Engineer: The target is an MmcQ/YjbR family DNA-binding protein from a Clostridiales bacterium: MNPQEILDYCLTKPGAYLECPFGPEPICARVEGRIFAQVYPSRGWVTLKCEPVQGIIWREQYPQAVRHGYHCPLVQQPYNNTIHLDGMVENGLLLEMIRHSYNRALASLNRTARARVEKGDTAE

The starting binder is a nanobody: EVQLVESGGGLVQAGGSLRLFCAASGFSISDYSMAWLRQAPGKRREWVALIFSSGLAPYADSVKDRFTISRDNAKNTVSLQMNSLKPEDTAIYFCARLAGLTSRLWGQGTQVTVSS

Predicted complex (target, then binder):
Amino acid sequence: MNPQEILDYCLTKPGAYLECPFGPEPICARVEGRIFAQVYPSRGWVTLKCEPVQGIIWREQYPQAVRHGYHCPLVQQPYNNTIHLDGMVENGLLLEMIRHSYNRALASLNRTARARVEKGDTAE
Amino acid sequence: EVQLVESGGGLVQAGGSLRLFCAASGFSISDYSMAWLRQAPGKRREWVALIFSSGLAPYADSVKDRFTISRDNAKNTVSLQMNSLKPEDTAIYFCARLAGLTSRLWGQGTQVTVSS
Repeated sequence: MNPQEILDYCLTKPGAYLECPFGPEPICARVEGRIFAQVYPSRGWVTLKCEPVQGIIWREQYPQAVRHGYHCPLVQQPYNNTIHLDGMVENGLLLEMIRHSYNRALASLNRTARARVEKGDTAE
Repeated sequence: EVQLVESGGGLVQAGGSLRLFCAASGFSISDYSMAWLRQAPGKRREWVALIFSSGLAPYADSVKDRFTISRDNAKNTVSLQMNSLKPEDTAIYFCARLAGLTSRLWGQGTQVTVSS
């Protein structure tokens, strides 16, 4: 998958939107203000949230392609991986990593914010 | 004018099949991810299927293994084969062009009604 495909998949998530809060990149996918993907098109990278044990497992499985989060402070390193989009991580797993990150962002929301995302099934 | 036009909707019994079509005009789909979404009464639009320009096609869990999205870049069309239809699949189905940071382009939609 390339950076554009990552962004397009992120936008399929309920309540997802894109922003560039730090300049032309990373392009950030957010839900209720929480970042769940940071896409670096010029580098071919994506930074995703992870559960700490799962994050270790993926870094061990793909030690060249899955690394600690780019520009990630030490306290946040257990919760973030940067994936290099070099083809080593297969597409199906990459989609799973994005879903995992989105679900962690969703779980960090308070009850009111989570309810707004879940009401995304309501007609406009 | 840039537009998407959906067709192929209708009334079908549960367990039946339908094939939806989306015709694009004013642009080439070859450079874009294309999607099907649906909107049931009283619900927001939900994602059903996505097809990348590469041909990779992720699906919503509720339709996986029953629905198949396809693209024909030469005909500038996207299709959705829907098998083993259920009453909960009843909705207006919309074709969409995805464009990253920019607004999505939508069609007018086609009604699918699945009777029990």

How does it sit?

Analyst: Structures and binding effects here are all computed, with none tested experimentally. Numbering runs sequentially along each chain. Binder S33, S54 and the G100 backbone hydrogen-bond to E5 or D8 on a target helix, while W47, L50 and P58 pack against its Y9. The binder's CDR2 loop also reaches target M1, N91 and L95, and CDR3 reaches L18 and I27.

Engineer: Binder L98 rests on target D8. How does L98->M affect recognition?

Analyst: Predicted recognition improves, making this the baseline. Methionine still touches D8, and its flexibility may let neighbours settle differently. Binder L50 gains target T12, though L56 loses target M1 and R104 loses its hydrogen bond to target L11.

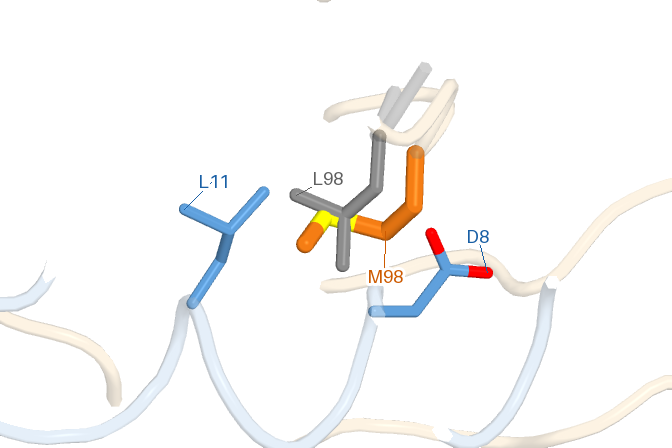
L98->M beside target D8 and L11, with the old side chain gray, the new orange and target residues blue. Here and below, any dashes link polar atoms that lie close in one sampled model; the text follows the consensus of the predictions, so the two can differ.

Engineer: The G100 backbone hydrogen-bonds to target D8. Tighter or looser after G100->L?

Analyst: Looser, the prediction says. Leucine reaches target Q4 and L7, but the hydrogen bond goes and binder L101 loses target I27. Its bulk probably displaces the loop.

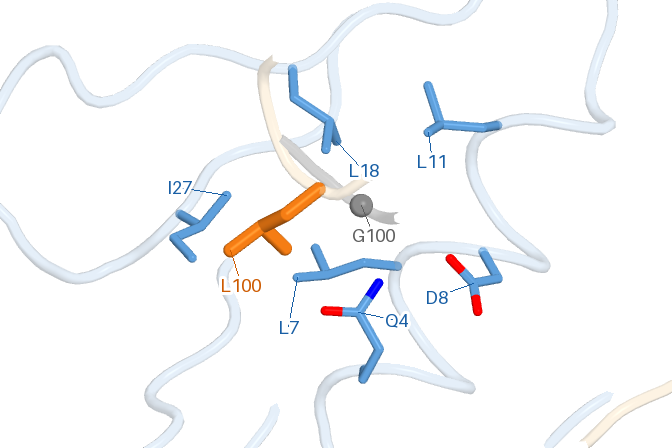
G100->L near target Q4, L7 and D8.

Engineer: I only have budget for improvements. P58 packs against target Y9; does P58->Y qualify?

Analyst: No, predicted binding falls sharply. Tyrosine meets target L95 instead of Y9, suggesting that the compact proline fits where a large ring cannot.

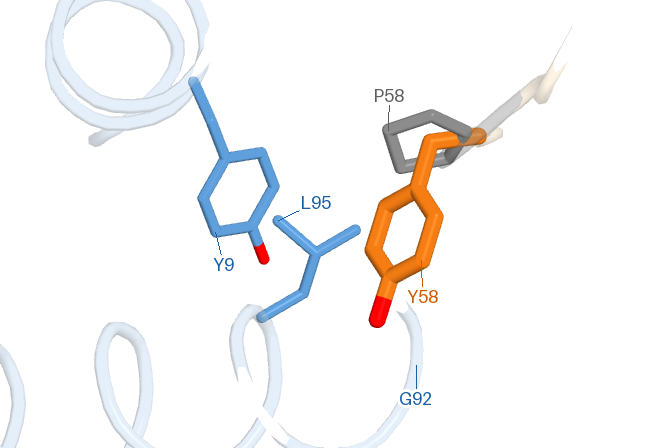
P58->Y near target Y9 and L95.

Engineer: L50 touches target Y9 and T12. What does L50->F do to recognition?

Analyst: It suffers badly in the prediction. No reliable binding arrangement emerges, perhaps because phenylalanine is too large for this spot against the helix.

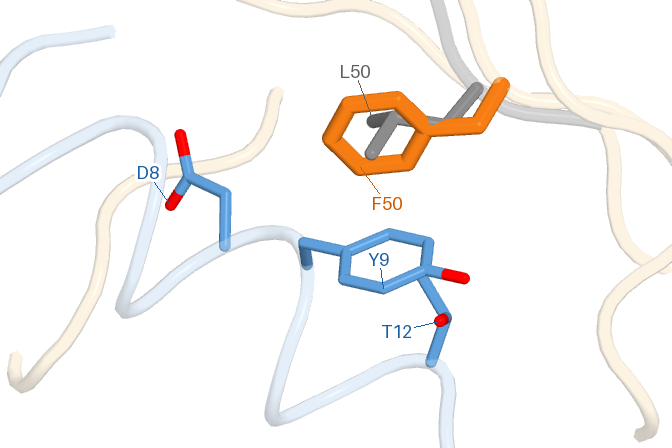
L50->F with target D8, Y9 and T12.

Engineer: S33 hydrogen-bonds to target D8. Tighter or looser with S33->V?

Analyst: Much looser, as modelled. Valine touches D8 but has no hydroxyl to offer the carboxylate. That loss likely outweighs binder W47's new packing and hydrogen bond with target L11.

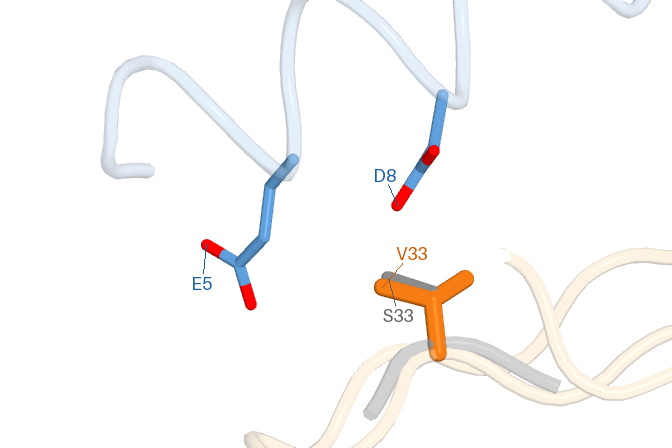
S33->V beside target E5 and D8.

Engineer: F52 lies against target M1, E5 and L95. Does S33->V + F52->L, which also replaces D8's partner, make the budget?

Analyst: It doesn't; expected binding drops steeply, and the mutant has no dependable placement. S33->V is damaging alone, so this says little about leucine.

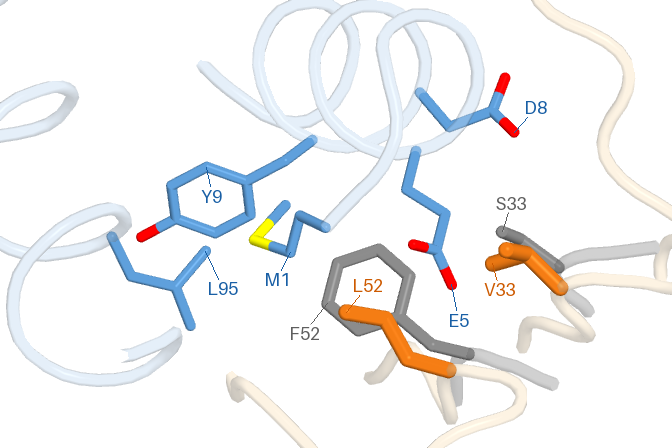
S33->V + F52->L near target M1, E5 and D8.

Engineer: R104 only grazes target L11. How is recognition with L50->F + R104->K, again changing the residue on target Y9 and T12?

Analyst: Predicted to be far poorer, with no trustworthy pose. L50->F does that by itself, and lysine evidently offers no rescue.

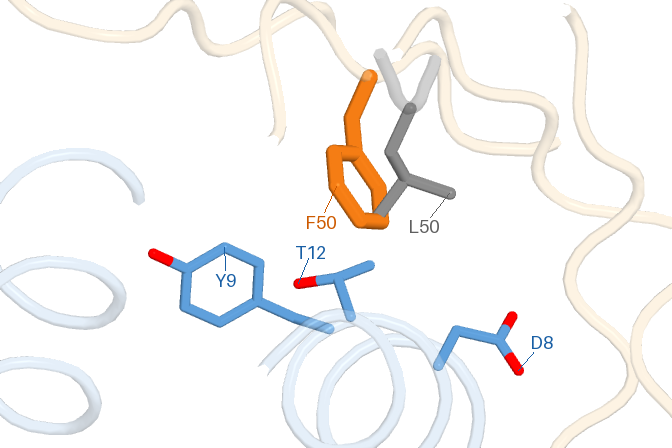
L50->F with target D8, Y9 and T12.

Engineer: L56 touches target N91. Does L56->F tighten or loosen binding?

Analyst: It is predicted to tighten it, and joins L98->M in the baseline. The ring spans target N91 and L95, plausibly covering more hydrophobic surface, and binder W47 packs against target Y9.

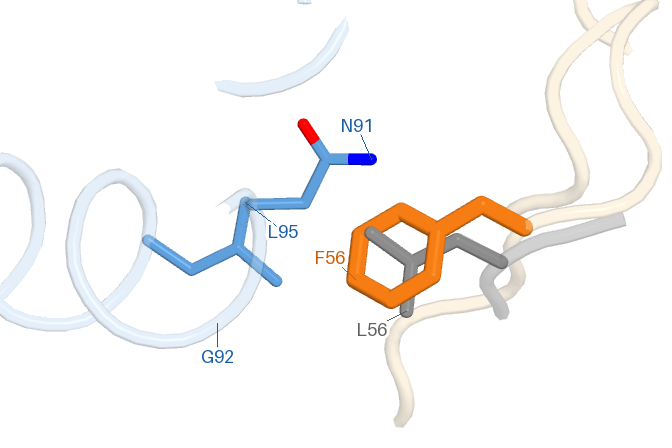
L56->F beside target N91, G92 and L95.

Engineer: L101 sits on target L18, C20 and I27, and S33 bonds to target D8. Is S33->L + L101->D worth funding?

Analyst: No, computed binding is far weaker, with no convincing pose. Losing the hydroxyl and putting charge on a hydrophobic patch could both hurt; their shares are unknown.

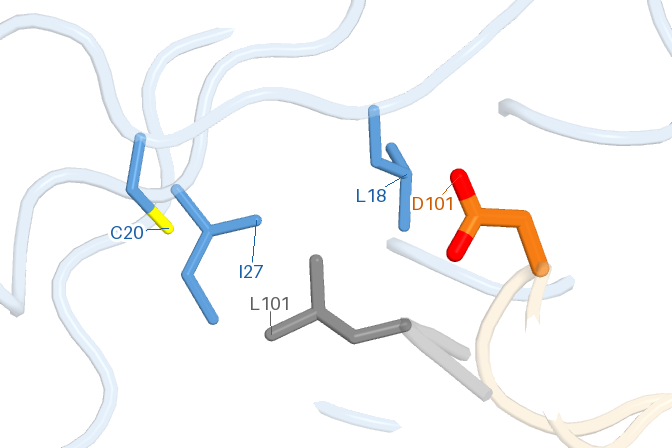
L101->D overlaid on the baseline pose, near target L18, C20 and I27.

Engineer: S54 brushes target E5, beside the bond from S33 to target D8. Can you explain the effect of S33->D + S54->V?

Analyst: Modelled recognition suffers greatly. Aspartate lands near the negatively charged E5 and D8, so repulsion is likely. Valine still only brushes E5, and its own effect isn't isolated.

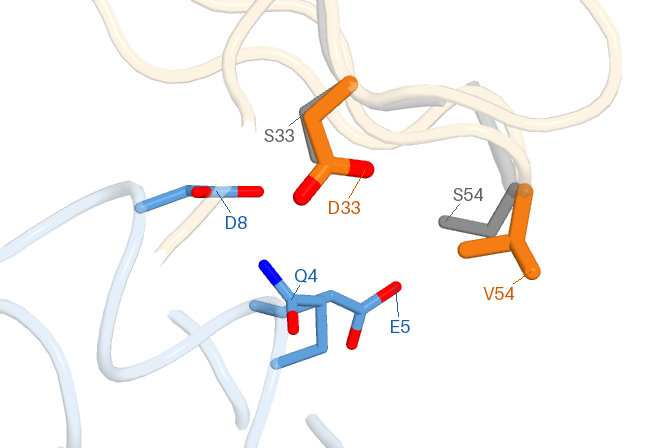
S33->D + S54->V near target Q4, E5 and D8.

Engineer: F52 now covers target M1 and E5. Tighter or looser with F52->L alone?

Analyst: Looser, by prediction. Leucine keeps both contacts and binder S53 gains a hydrogen bond to E5, but binder W47 loses target Y9. The broader ring may seat the interface better.

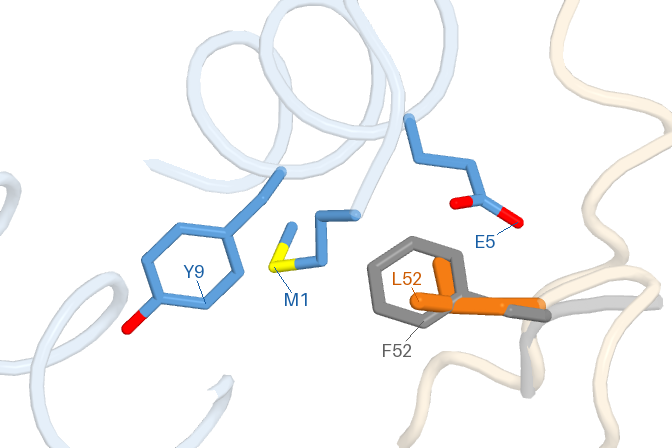
F52->L with target M1, E5 and Y9.

Engineer: F56 covers target N91 and L95, and L101 the target's L18 patch. Does F56->Y + L101->V qualify for my budget?

Analyst: It doesn't; predicted binding is about flat, so the baseline stays. Tyrosine keeps the ring's contacts, while the shorter valine makes no consistent contact. Either both are tolerated or their effects offset.

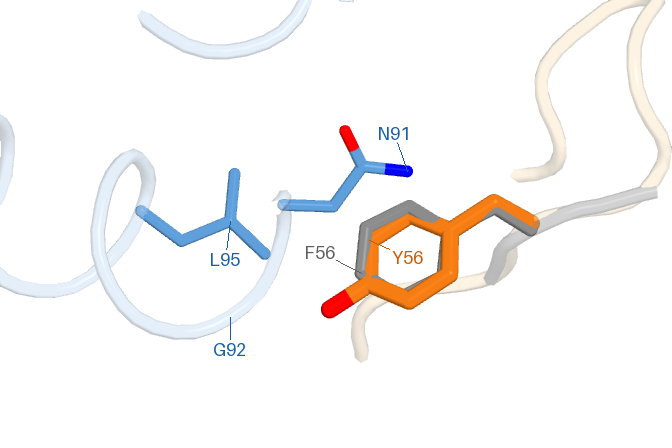
F56->Y beside target N91, G92 and L95.

Engineer: Back to the ring on target M1 and E5: how does F52->H affect recognition?

Analyst: Predicted recognition falls a long way. Histidine keeps E5 but loses M1, probably being too small and polar to pack well against methionine.

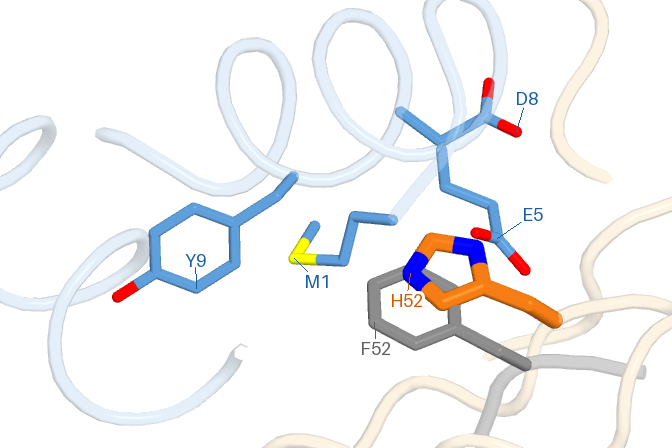
F52->H near target M1, E5 and Y9.

Engineer: And F52->N, against those same residues: tighter or looser?

Analyst: Far looser in the model. Asparagine hydrogen-bonds to target E5 but loses M1, and binder L50 shifts from target Y9 to D8. A polar bond apparently cannot replace the hydrophobic packing.

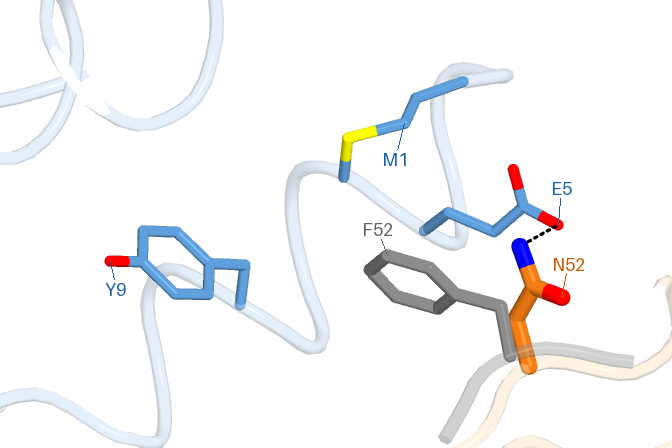
F52->N with target M1, E5 and Y9.

Engineer: R104 makes only glancing contact with target L11. Should I pay for R104->V?

Analyst: No, expected binding goes down. Valine has no lasting contact with the target. Arginine's reach or charge may matter, but so faint a contact doesn't explain the loss.

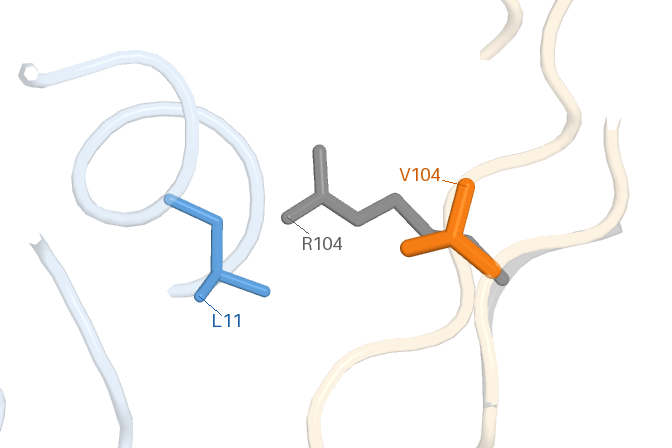
R104->V near target L11.

Engineer: P58 now touches target Y9 and L95. What happens to recognition with P58->F?

Analyst: It is predicted to suffer severely. Phenylalanine meets target N91 and L95 but leaves Y9, and binder F56 loses L95. As with tyrosine, ring size is the likely problem, and proline's backbone constraint may matter too.

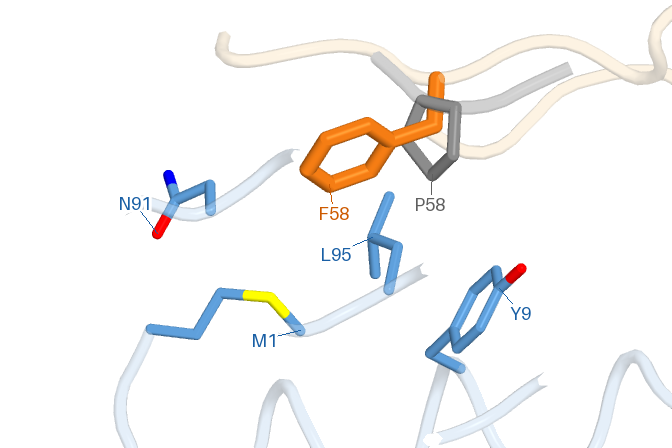
P58->F near target Y9, N91 and L95.

Engineer: G100 now skims target Q4, D8, L11 and L18, while L101 packs on target L18, C20 and I27. Tighter or looser after G100->S + L101->F?

Analyst: Tighter, as computed, and both mutations enter the baseline. Serine hydrogen-bonds to Q4, phenylalanine covers the same hydrophobic patch, and binder L50 gains target D8. A small polar residue beside a broad ring seems to suit this surface, though neither can be credited separately.

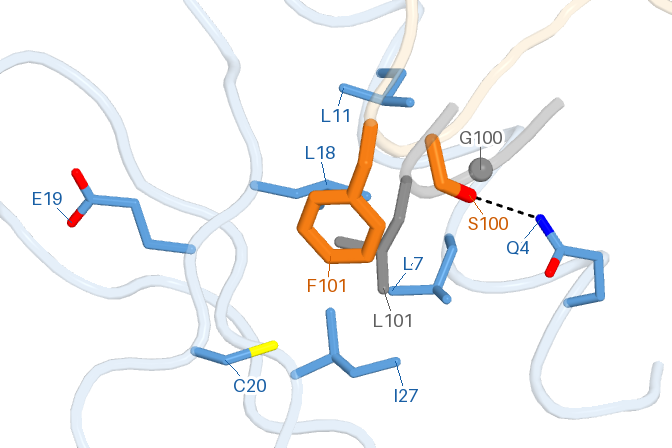
G100->S + L101->F near target Q4, L18, C20 and I27.

Engineer: A99 lightly touches target L11, and F101 covers that patch. Does A99->L + F101->I earn a place in the budget?

Analyst: It doesn't; predicted binding declines. Leucine only grazes target D8 and L11, isoleucine only grazes target L18, and binder L50 loses D8. Uncovering the patch may contribute, but the earlier valine mutant held level without it, so position 99 could also be responsible.

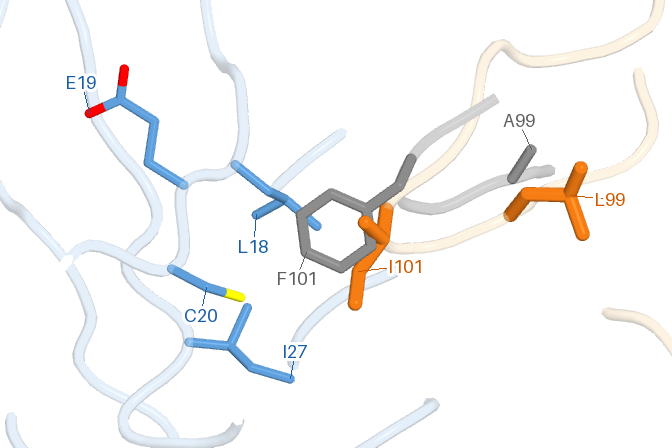
A99->L + F101->I near target L18, C20 and I27.

Engineer: F56 spans target N91 and L95. How does recognition respond to F56->I?

Analyst: It weakens in the prediction. Isoleucine keeps N91 but misses L95, although binder L50 gains target T12. As with the original leucine, it seems to lack an aromatic ring's reach.

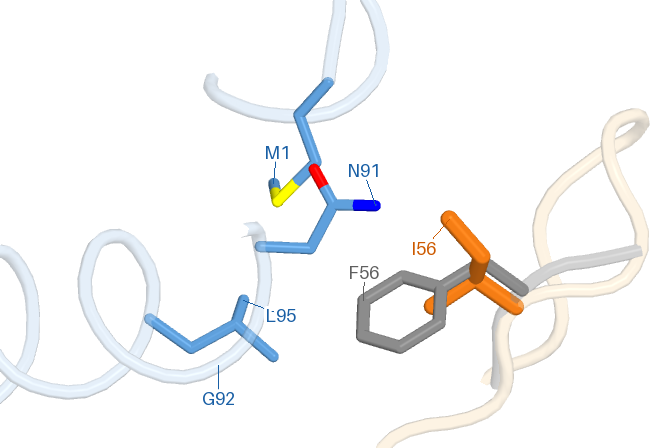
F56->I beside target N91 and L95.

Engineer: Which design is best overall?

Analyst: The one carrying L56->F + L98->M + G100->S + L101->F: EVQLVESGGGLVQAGGSLRLFCAASGFSISDYSMAWLRQAPGKRREWVALIFSSGFAPYADSVKDRFTISRDNAKNTVSLQMNSLKPEDTAIYFCARMASFTSRLWGQGTQVTVSS

It is predicted to bind far better than the start, with a confidently modelled interface. Binder R44, R45, R104 and W106 also meet the target's C-terminal tail, where R104 hydrogen-bonds to the E124 backbone.

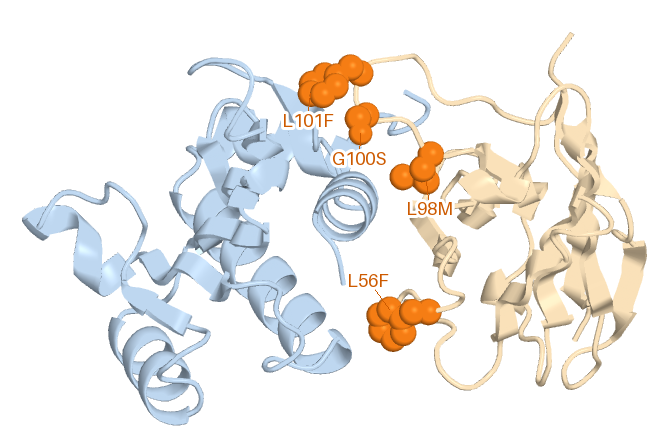
The final complex, with the target pale blue, the binder pale orange and changed side chains as orange spheres.

Engineer: So what does this target want from a binder?

Analyst: Along its first helix, the predictions favor serine at binder 33 to hydrogen-bond with target D8, methionine at 98 beside it, and leucine at 50 and proline at 58 against target Y9. They favor phenylalanine at 52 over target M1 and E5, and an aromatic ring at 56 across target N91 and L95. In CDR3 they favor serine at 100 for target Q4 paired with phenylalanine at 101 on target L18, C20 and I27, and arginine over valine at 104.

They argue against large rings at 50 or 58, smaller or polar residues at 52, leucine at 100, and losing the hydroxyl at 33, particularly for a negative charge facing the target's acidic E5 and D8.